Start with a histidine. It sits on a helix of the target, with leucine, arginine and alanine close by, and the binder's first helix rests against it. The target is CmtR, a bacterial transcription repressor that senses cadmium and lead. The rest of the site is a greasy stretch of helices edged with charge, acidic in some places and basic in others.

Target, CmtR: MLTCETRESALARLGRALADPTRCRILVALLDGVCYPGQLASHLGLTRSNVSNHLSCLRGCGLVIATYEGRQVRYALADSHLARALGELVQVVLAVDTDQPCVTEHATSEALVTTADQNRRS

Our binder is a 67-residue minibinder made of three helices.

Starting binder: SDEDDSELLVAILALAYGYGKALNNKDKGKKNIKKLKKVYEYLVEKYPKHRDEIKEIYEMIIKLIKS

A model of the two together, with the target as the first chain:
Amino acid sequence: MLTCETRESALARLGRALADPTRCRILVALLDGVCYPGQLASHLGLTRSNVSNHLSCLRGCGLVIATYEGRQVRYALADSHLARALGELVQVVLAVDTDQPCVTEHATSEALVTTADQNRRS
Amino acid sequence: SDEDDSELLVAILALAYGYGKALNNKDKGKKNIKKLKKVYEYLVEKYPKHRDEIKEIYEMIIKLIKS
Repeated sequence: MLTCETRESALARLGRALADPTRCRILVALLDGVCYPGQLASHLGLTRSNVSNHLSCLRGCGLVIATYEGRQVRYALADSHLARALGELVQVVLAVDTDQPCVTEHATSEALVTTADQNRRS
Repeated sequence: SDEDDSELLVAILALAYGYGKALNNKDKGKKNIKKLKKVYEYLVEKYPKHRDEIKEIYEMIIKLIKS
């Protein structure tokens, strides 16, 4: 059989992988050049087991590759097109996850004022 | 061609992301569908060269969510 998985199932698996906040943090750290599971765990405040589980999922979806370097495994994004695409994906997420564009443009001002009111205890 | 492949990849990843959010939280179904539509509209405007492919994937996802 040419594939054991439908295009619809593959898309769902990829979507679930990308929708996890922790895997997104790992992907961003890989973009920034943090490539070893121990460094990822320390950088993100996660256990090594948790990072390894997320990396296994990302590798299964084709988003990362593993290279053995003696006693360590180096993870990287699968290719340069993916790295560029993930950088752009962050911009799409920011544009879509706000339902209040005007508030977003002025969010710092309004958030600062609101926070100042709530934090005015001294 | 590398740029074309990157643009389509961004569109696929963004639509997959929106679909995954919908699958992970069905209790917010109307909100997730609205967000997915915003992703679609953003992508067809940003990548008009891939409009037909983006539409095909978006419509497939909407059909799957509503089934």

That histidine is H81. The binder's D2 and L9 contact it, while binder L13 reaches target L14, L18 and A85. On helix 2, binder Y42 covers target V92 and A95, and K35 pairs with D97. Helix 3 adds M60, I61 and L64 near target E8 and L11.

Everything here, structures and binding effects alike, is a model's estimate; nothing has been measured. Each design changes the template, meaning the best binder so far.

### Design 1: E56Q

We begin on helix 3 of the binder. E56 makes only slight contact with the target's R7, and the mutation swaps its negative charge for a neutral amide. For this binder, E56Q is predicted to be binding-neutral, so the template stays. Q56 has no lasting contact with the target. Probably little is lost because the original contact was so slight.

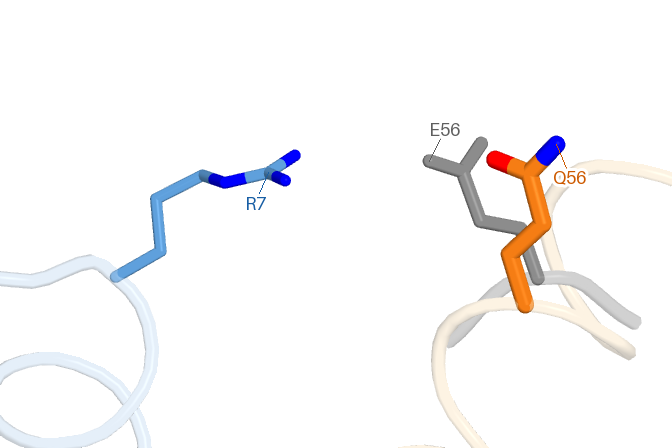
E56Q on the binder, old side chain in gray and new one in orange, near target R7 in blue. The close-ups each come from a single predicted structure, whose polar contacts are dashed; the text goes by what most predictions agree on, which may be fewer bonds.

### Design 2: A16Q

Now helix 1, in the middle of the interface. The binder's A16 is a small residue resting on target L14. The mutation puts a longer, polar side chain there. In the A16Q variant, the interaction with the target is predicted to be greatly weakened, and the template stays. The model gives no reliable placement for Q16, so we can't read its contacts. A plausible reason is that a bulkier polar group suits this greasy spot poorly.

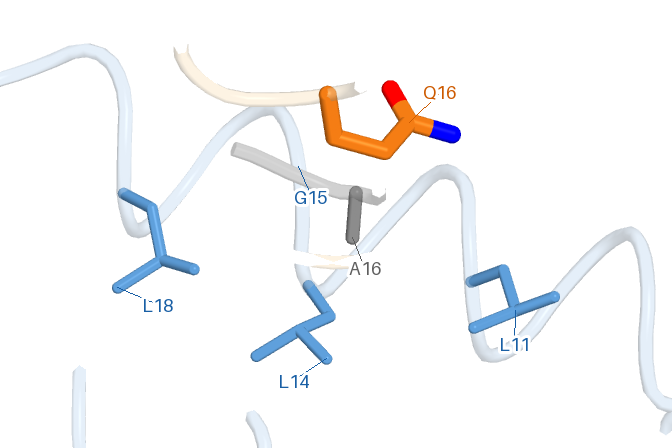
A16Q on the binder, with target L11, L14, G15 and L18.

### Design 3: K31N + Y42S

Two mutations on helix 2. The binder's K31 has no stable target contact. Y42 lays its ring over target V92 and A95. One would expect K31N + Y42S to bind the target more weakly than the template, which we keep. N31 still touches nothing lasting, and S42 only grazes V92 and V96. Losing the aromatic surface may explain the drop, though the pair is never separated.

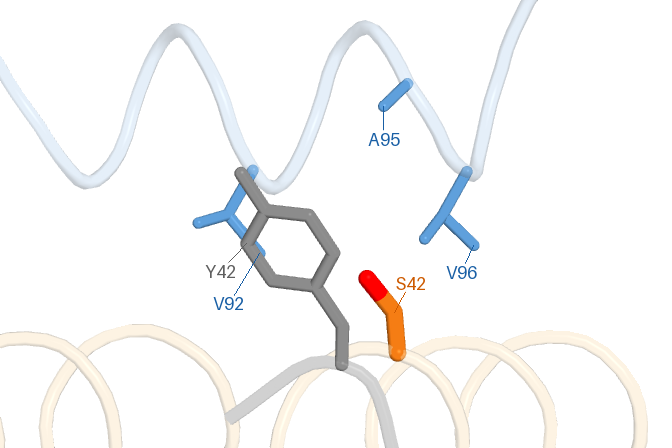
Y42S on the binder, with target V92, A95 and V96.

### Design 4: G20M

Back to helix 1. The binder's G20 has no side chain and lightly touches target G15, R16 and A19. The mutation adds a long, flexible, greasy one. The predicted effect of G20M on binding, judged against the template, is a large reduction, so we don't carry it forward. The placement of M20 can't be trusted. My inference is simple: there may be little room here for a side chain.

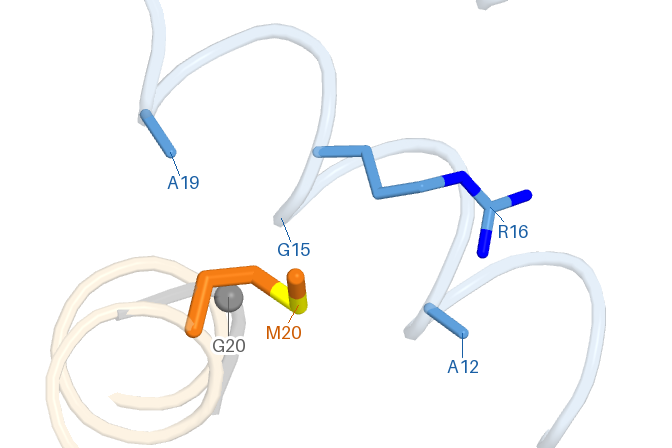
G20M on the binder, with target A12, G15, R16 and A19.

### Design 5: A16V

We return to the binder's A16, which sits on target L14. This time the replacement is greasy and only modestly larger. Scored against the template, the A16V variant has its predicted binding judged worse, and the template stands. V16 has no dependable pose either. Since valine is not polar, size looks like the likelier problem at this position.

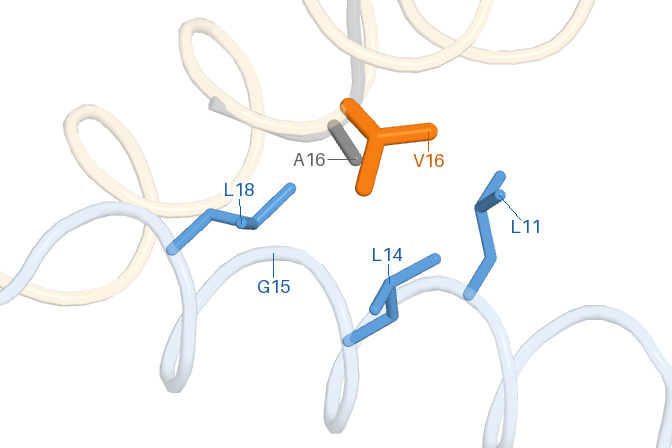
A16V on the binder, with target L11, L14, G15 and L18.

### Design 6: G20R + I61W

Here a helix 1 mutation joins one on helix 3. The binder's G20 brushes target G15, R16 and A19, while I61 sits against target L11. Both replacements are much larger. For this binder, G20R + I61W is predicted to hinder binding severely, and the template remains. Neither new side chain is placed with confidence. Added bulk is a reasonable suspect, but we can't divide the blame between the two.

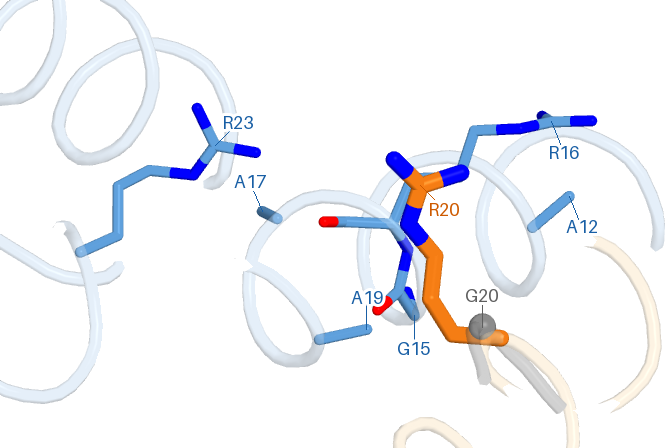
G20R laid onto the earlier design's pose, with target A12, G15, R16, A17, A19 and R23.

### Design 7: V10W + Y19I

Both mutations are on helix 1. The binder's V10 lies against target A85 and E88, and Y19 against target L11 and A12. One position gains a large ring system; the other loses its ring. In the V10W + Y19I variant, the interaction is predicted to be greatly weakened, and the template is unchanged. The model can't settle either new side chain, so the contacts don't tell us which mutation matters more.

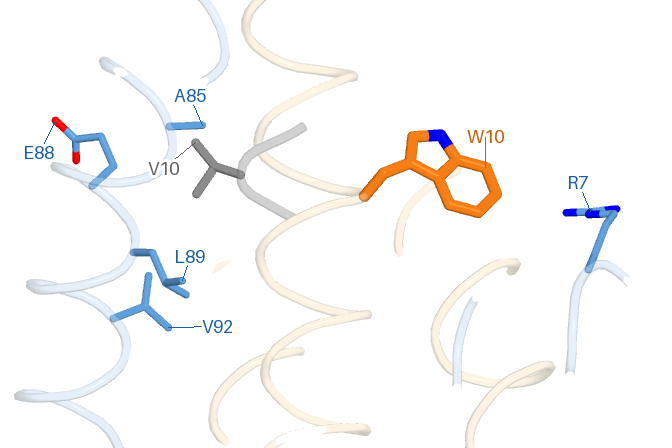
V10W laid onto the earlier design's pose, with target R7, A85, E88, L89 and V92.

### Design 8: A16V + Y17F

A16V comes back with a neighbor. The binder's A16 meets target L14, and Y17 packs against target L18 and V93. Y17F removes only the tyrosine's hydroxyl. One would expect A16V + Y17F to bind the target more weakly than the template, so the template holds. Both placements are uncertain. A16V alone is already predicted to cost binding, so this design says little about Y17F itself.

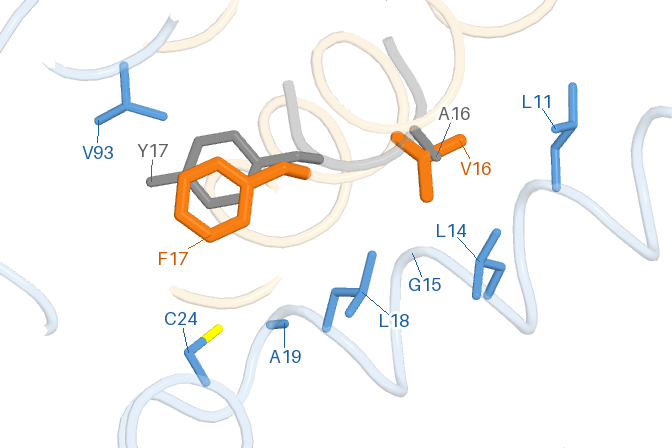
A16V + Y17F on the binder, with target L11, L14, G15, L18, A19, C24 and V93.

### Design 9: Y17I

Now position 17 by itself. The binder's Y17 covers target L18 and V93 with its ring, and the mutation trades that ring for a smaller, branched greasy chain. The predicted effect of Y17I on binding, judged against the template, is a reduction. We keep Y17. I17 has no trustworthy pose, but losing the broad aromatic surface may be what hurts.

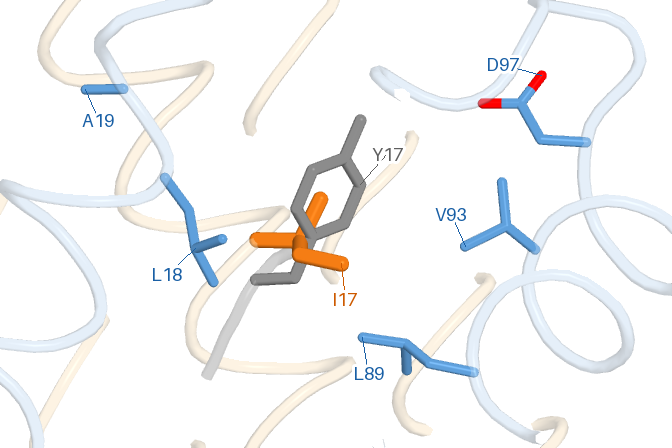
Y17I on the binder, with target L18, A19, L89, V93 and D97.

### Design 10: E3W

Near the start of helix 1, the binder's E3 has no stable contact with the target. The mutation replaces a negative charge with a large aromatic group. Scored against the template, the E3W variant has its predicted binding judged equivalent, so nothing is carried forward. W3 does pack against target R84. That new contact brings no predicted gain, and the contacts alone don't say why.

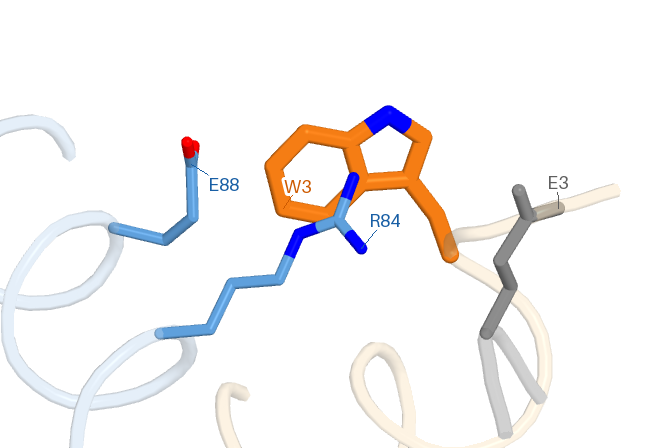
E3W on the binder, with target R84 and E88.

### Design 11: L13V + Y42F

The binder's L13, on helix 1, reaches target L14, L18 and A85. Y42, on helix 2, covers V92 and A95. Both mutations trim a side chain. For this binder, L13V + Y42F is predicted to hinder binding, and the template stays. V13 only skims L18, L82, L86 and L89, while F42 keeps both its contacts. The shorter side chain at 13 is a likely contributor, but the two mutations are not tested apart.

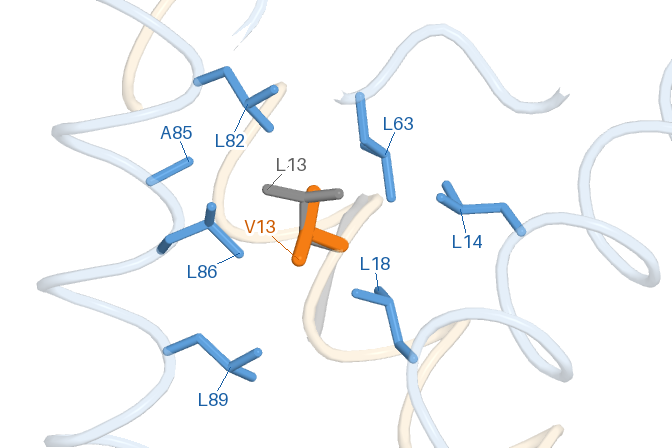
L13V on the binder, with target L14, L18, L63, L82, A85, L86 and L89.

### Design 12: A14F + V39Y

Two side chains grow. The binder's A14, on helix 1, lightly touches target L89 and V92; V39, on helix 2, packs against V96. In the A14F + V39Y variant, the interaction is predicted to be preserved, with no improvement to carry forward. F14 now reaches L89, V92, V93 and V96, and Y39 adds a hydrogen bond to D97. More contact, then, but no predicted benefit, and the contacts don't explain it.

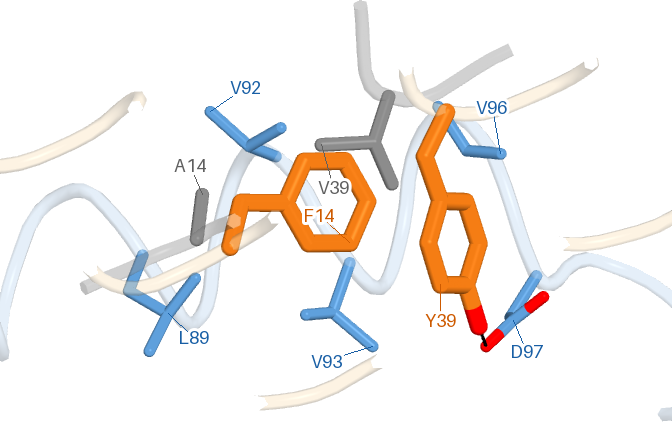
A14F + V39Y on the binder, with target L89, V92, V93, V96 and D97.

### Design 13: S6V + L64R

The binder's S6, on helix 1, skims target H81 and R84. L64, on helix 3, leans on the acidic E8. One mutation adds a greasy side chain, the other a positive charge. One would expect S6V + L64R to bind the target far more tightly than the template, and it becomes the new template. V6 packs on H81, R84 and A85, and R64 forms a salt bridge with E8. Elsewhere, binder E3 now pairs with R84. Opposite charges at 64 and E8 fit the prediction, but the two mutations share the credit.

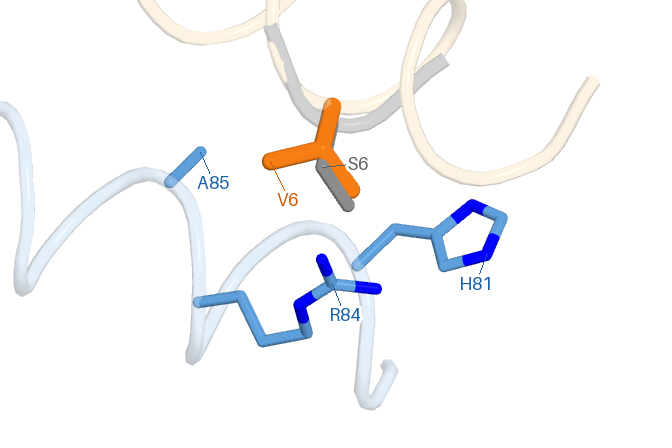
S6V on the binder, with target H81, R84 and A85.

### Design 14: I12Y + A14V

On helix 1 of the new template, the binder's I12 barely reaches target L11, and A14 barely reaches L89 and V92. Both side chains get bigger. The predicted effect of I12Y + A14V on binding, judged against the template, is a reduction, so neither goes forward. Y12 packs on L11 and L14, and V14 on L89 and V92, yet V6 loses A85. Local gains may be offset by that loss, though the cause isn't settled.

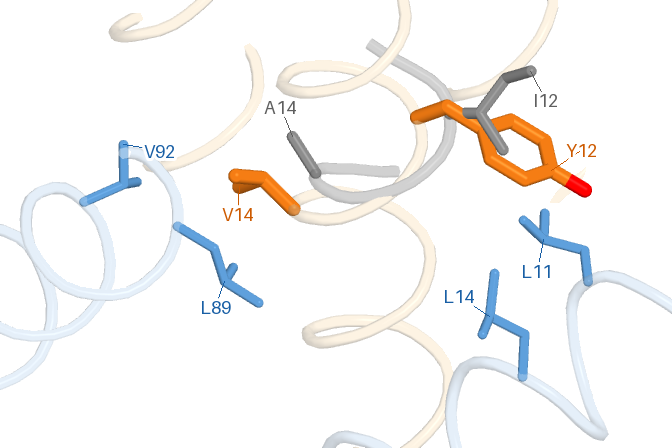
I12Y + A14V on the binder, with target L11, L14, L89 and V92.

### Design 15: V10T

We revisit binder position 10, where V10 packs against target A85 and E88. Threonine is about the same size but carries a hydroxyl. Scored against the template, the V10T variant has its predicted binding judged better, and V10T joins the template. T10 keeps both contacts, and binder L43 gains one with V92. A slightly polar side chain may simply sit more comfortably beside charged E88.

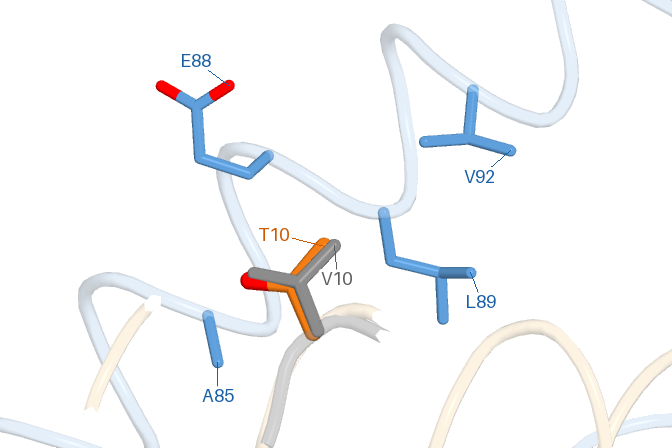
V10T on the binder, with target A85, E88, L89 and V92.

### Design 16: V6L

The binder's V6 now packs on target H81, R84 and A85. Leucine is just as greasy, only larger. For this binder, V6L is predicted to hinder binding, and V6 stays in the template. L6 keeps R84 and A85 but gives up H81. Nearby, D2 also loses H81, L9 loses L82 and T10 loses A85. The extra size seems to disturb the neighboring contacts.

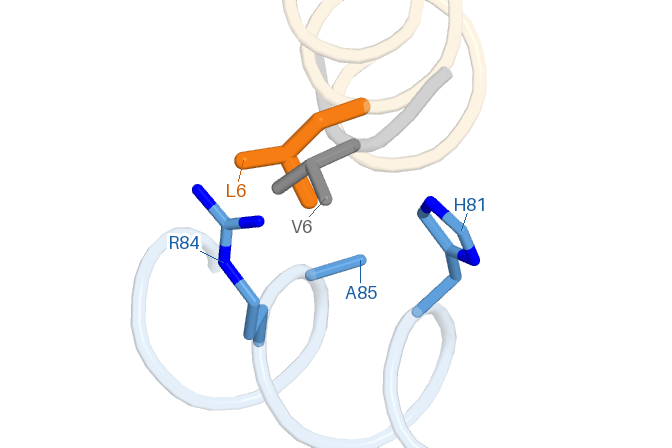
V6L on the binder, with target H81, R84 and A85.

### Design 17: G20S

Here is the smallest step yet at binder position 20. G20 lightly touches target G15, R16 and A19, and serine adds just a short polar group. In the G20S variant, the interaction is predicted to be weakened, so the glycine stays. S20 packs on G15 and A19, but binder L23 loses A12 and R16. Even a small side chain may be too much here.

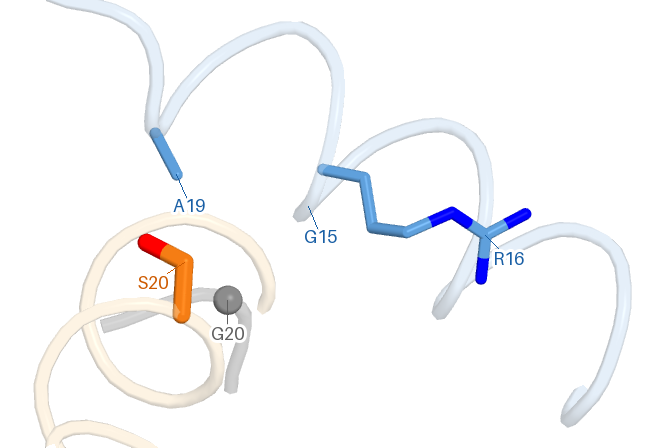
G20S on the binder, with target G15, R16 and A19.

### Design 18: G18Y

Also on helix 1, the binder's G18 has no stable target contact. The mutation gives this bare position a large aromatic side chain with a hydroxyl. One would expect G18Y to bind the target more tightly than the template, and it becomes part of the template. Y18 packs on V93 and V96 and hydrogen-bonds to D97. Binder K38 also gains a hydrogen bond to the backbone of V96. Tyrosine plausibly suits a spot that is both greasy and acidic.

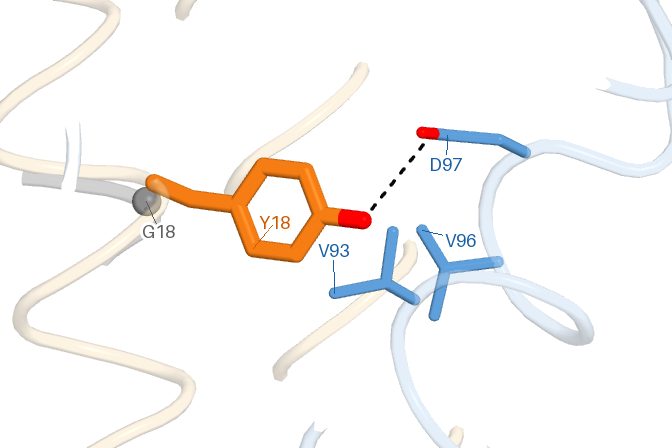
G18Y on the binder, with target V93, V96 and D97.

### Design 19: A16F

One more look at binder position 16. In this template, A16 packs on target L11 and L14, and the mutation brings in a bulky ring. The predicted effect of A16F on binding, judged against the template, is a large reduction, and alanine stays. F16 still touches L11 and L14, but binder L13 loses L14 and L18, and Y19 loses L11. The ring probably takes space its neighbors need.

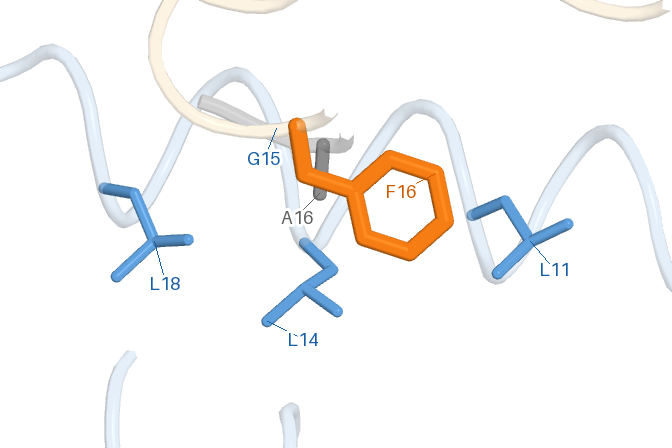
A16F on the binder, with target L11, L14, G15 and L18.

### Where we end up

The best design carries S6V, L64R, V10T and G18Y, and its predicted binding is far better than the starting binder's.

Final binder: SDEDDVELLTAILALAYYYGKALNNKDKGKKNIKKLKKVYEYLVEKYPKHRDEIKEIYEMIIKRIKS

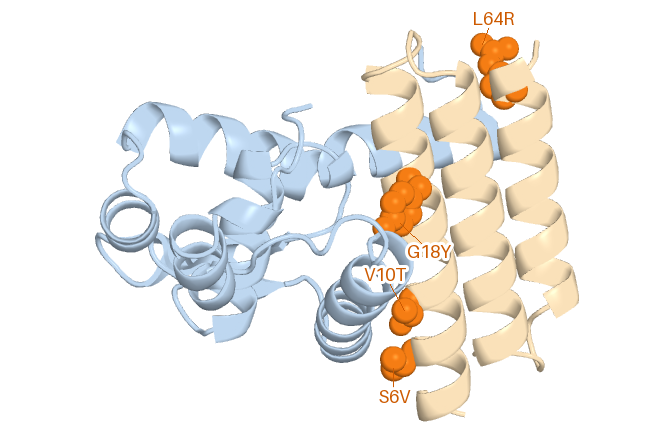
The whole final complex, target in pale blue and binder in pale orange, with the changed side chains as orange spheres.

### What this target wants

The predictions favor a binder whose first helix carries most of the interface. Keep position 16 as alanine: glutamine, valine and phenylalanine all look worse there. Keep position 20 as glycine, since even serine is predicted to cost binding.

Around those tight spots, use greasy side chains that fit. Valine at 6 suits H81, R84 and A85 better than leucine does. Leucine at 13 looks valuable, though its valine variant came with Y42F. Threonine is favored over valine at 10, beside E88.

Aromatic residues belong at 17 and 18. Isoleucine is disfavored at 17, while tyrosine at 18 reaches V93, V96 and D97. Tyrosine at 42 covers V92 and A95, but both of its replacements came with partners, so that lesson is softer.

Then match the charged edges. Lysine at 35 pairs with D97 and D99, and arginine at 64 pairs with E8, though its benefit was never separated from S6V. In the final model, E3 pairs with R84 and E56 with R7. Replacing either looked neutral in the starting binder, but neither has been retested since.

Above all, avoid adding bulk just to gain contact. At 12, 14 and 39, larger side chains touched more of the target without any predicted gain, though only in pairs. What seems to count is whether the neighbors keep their places.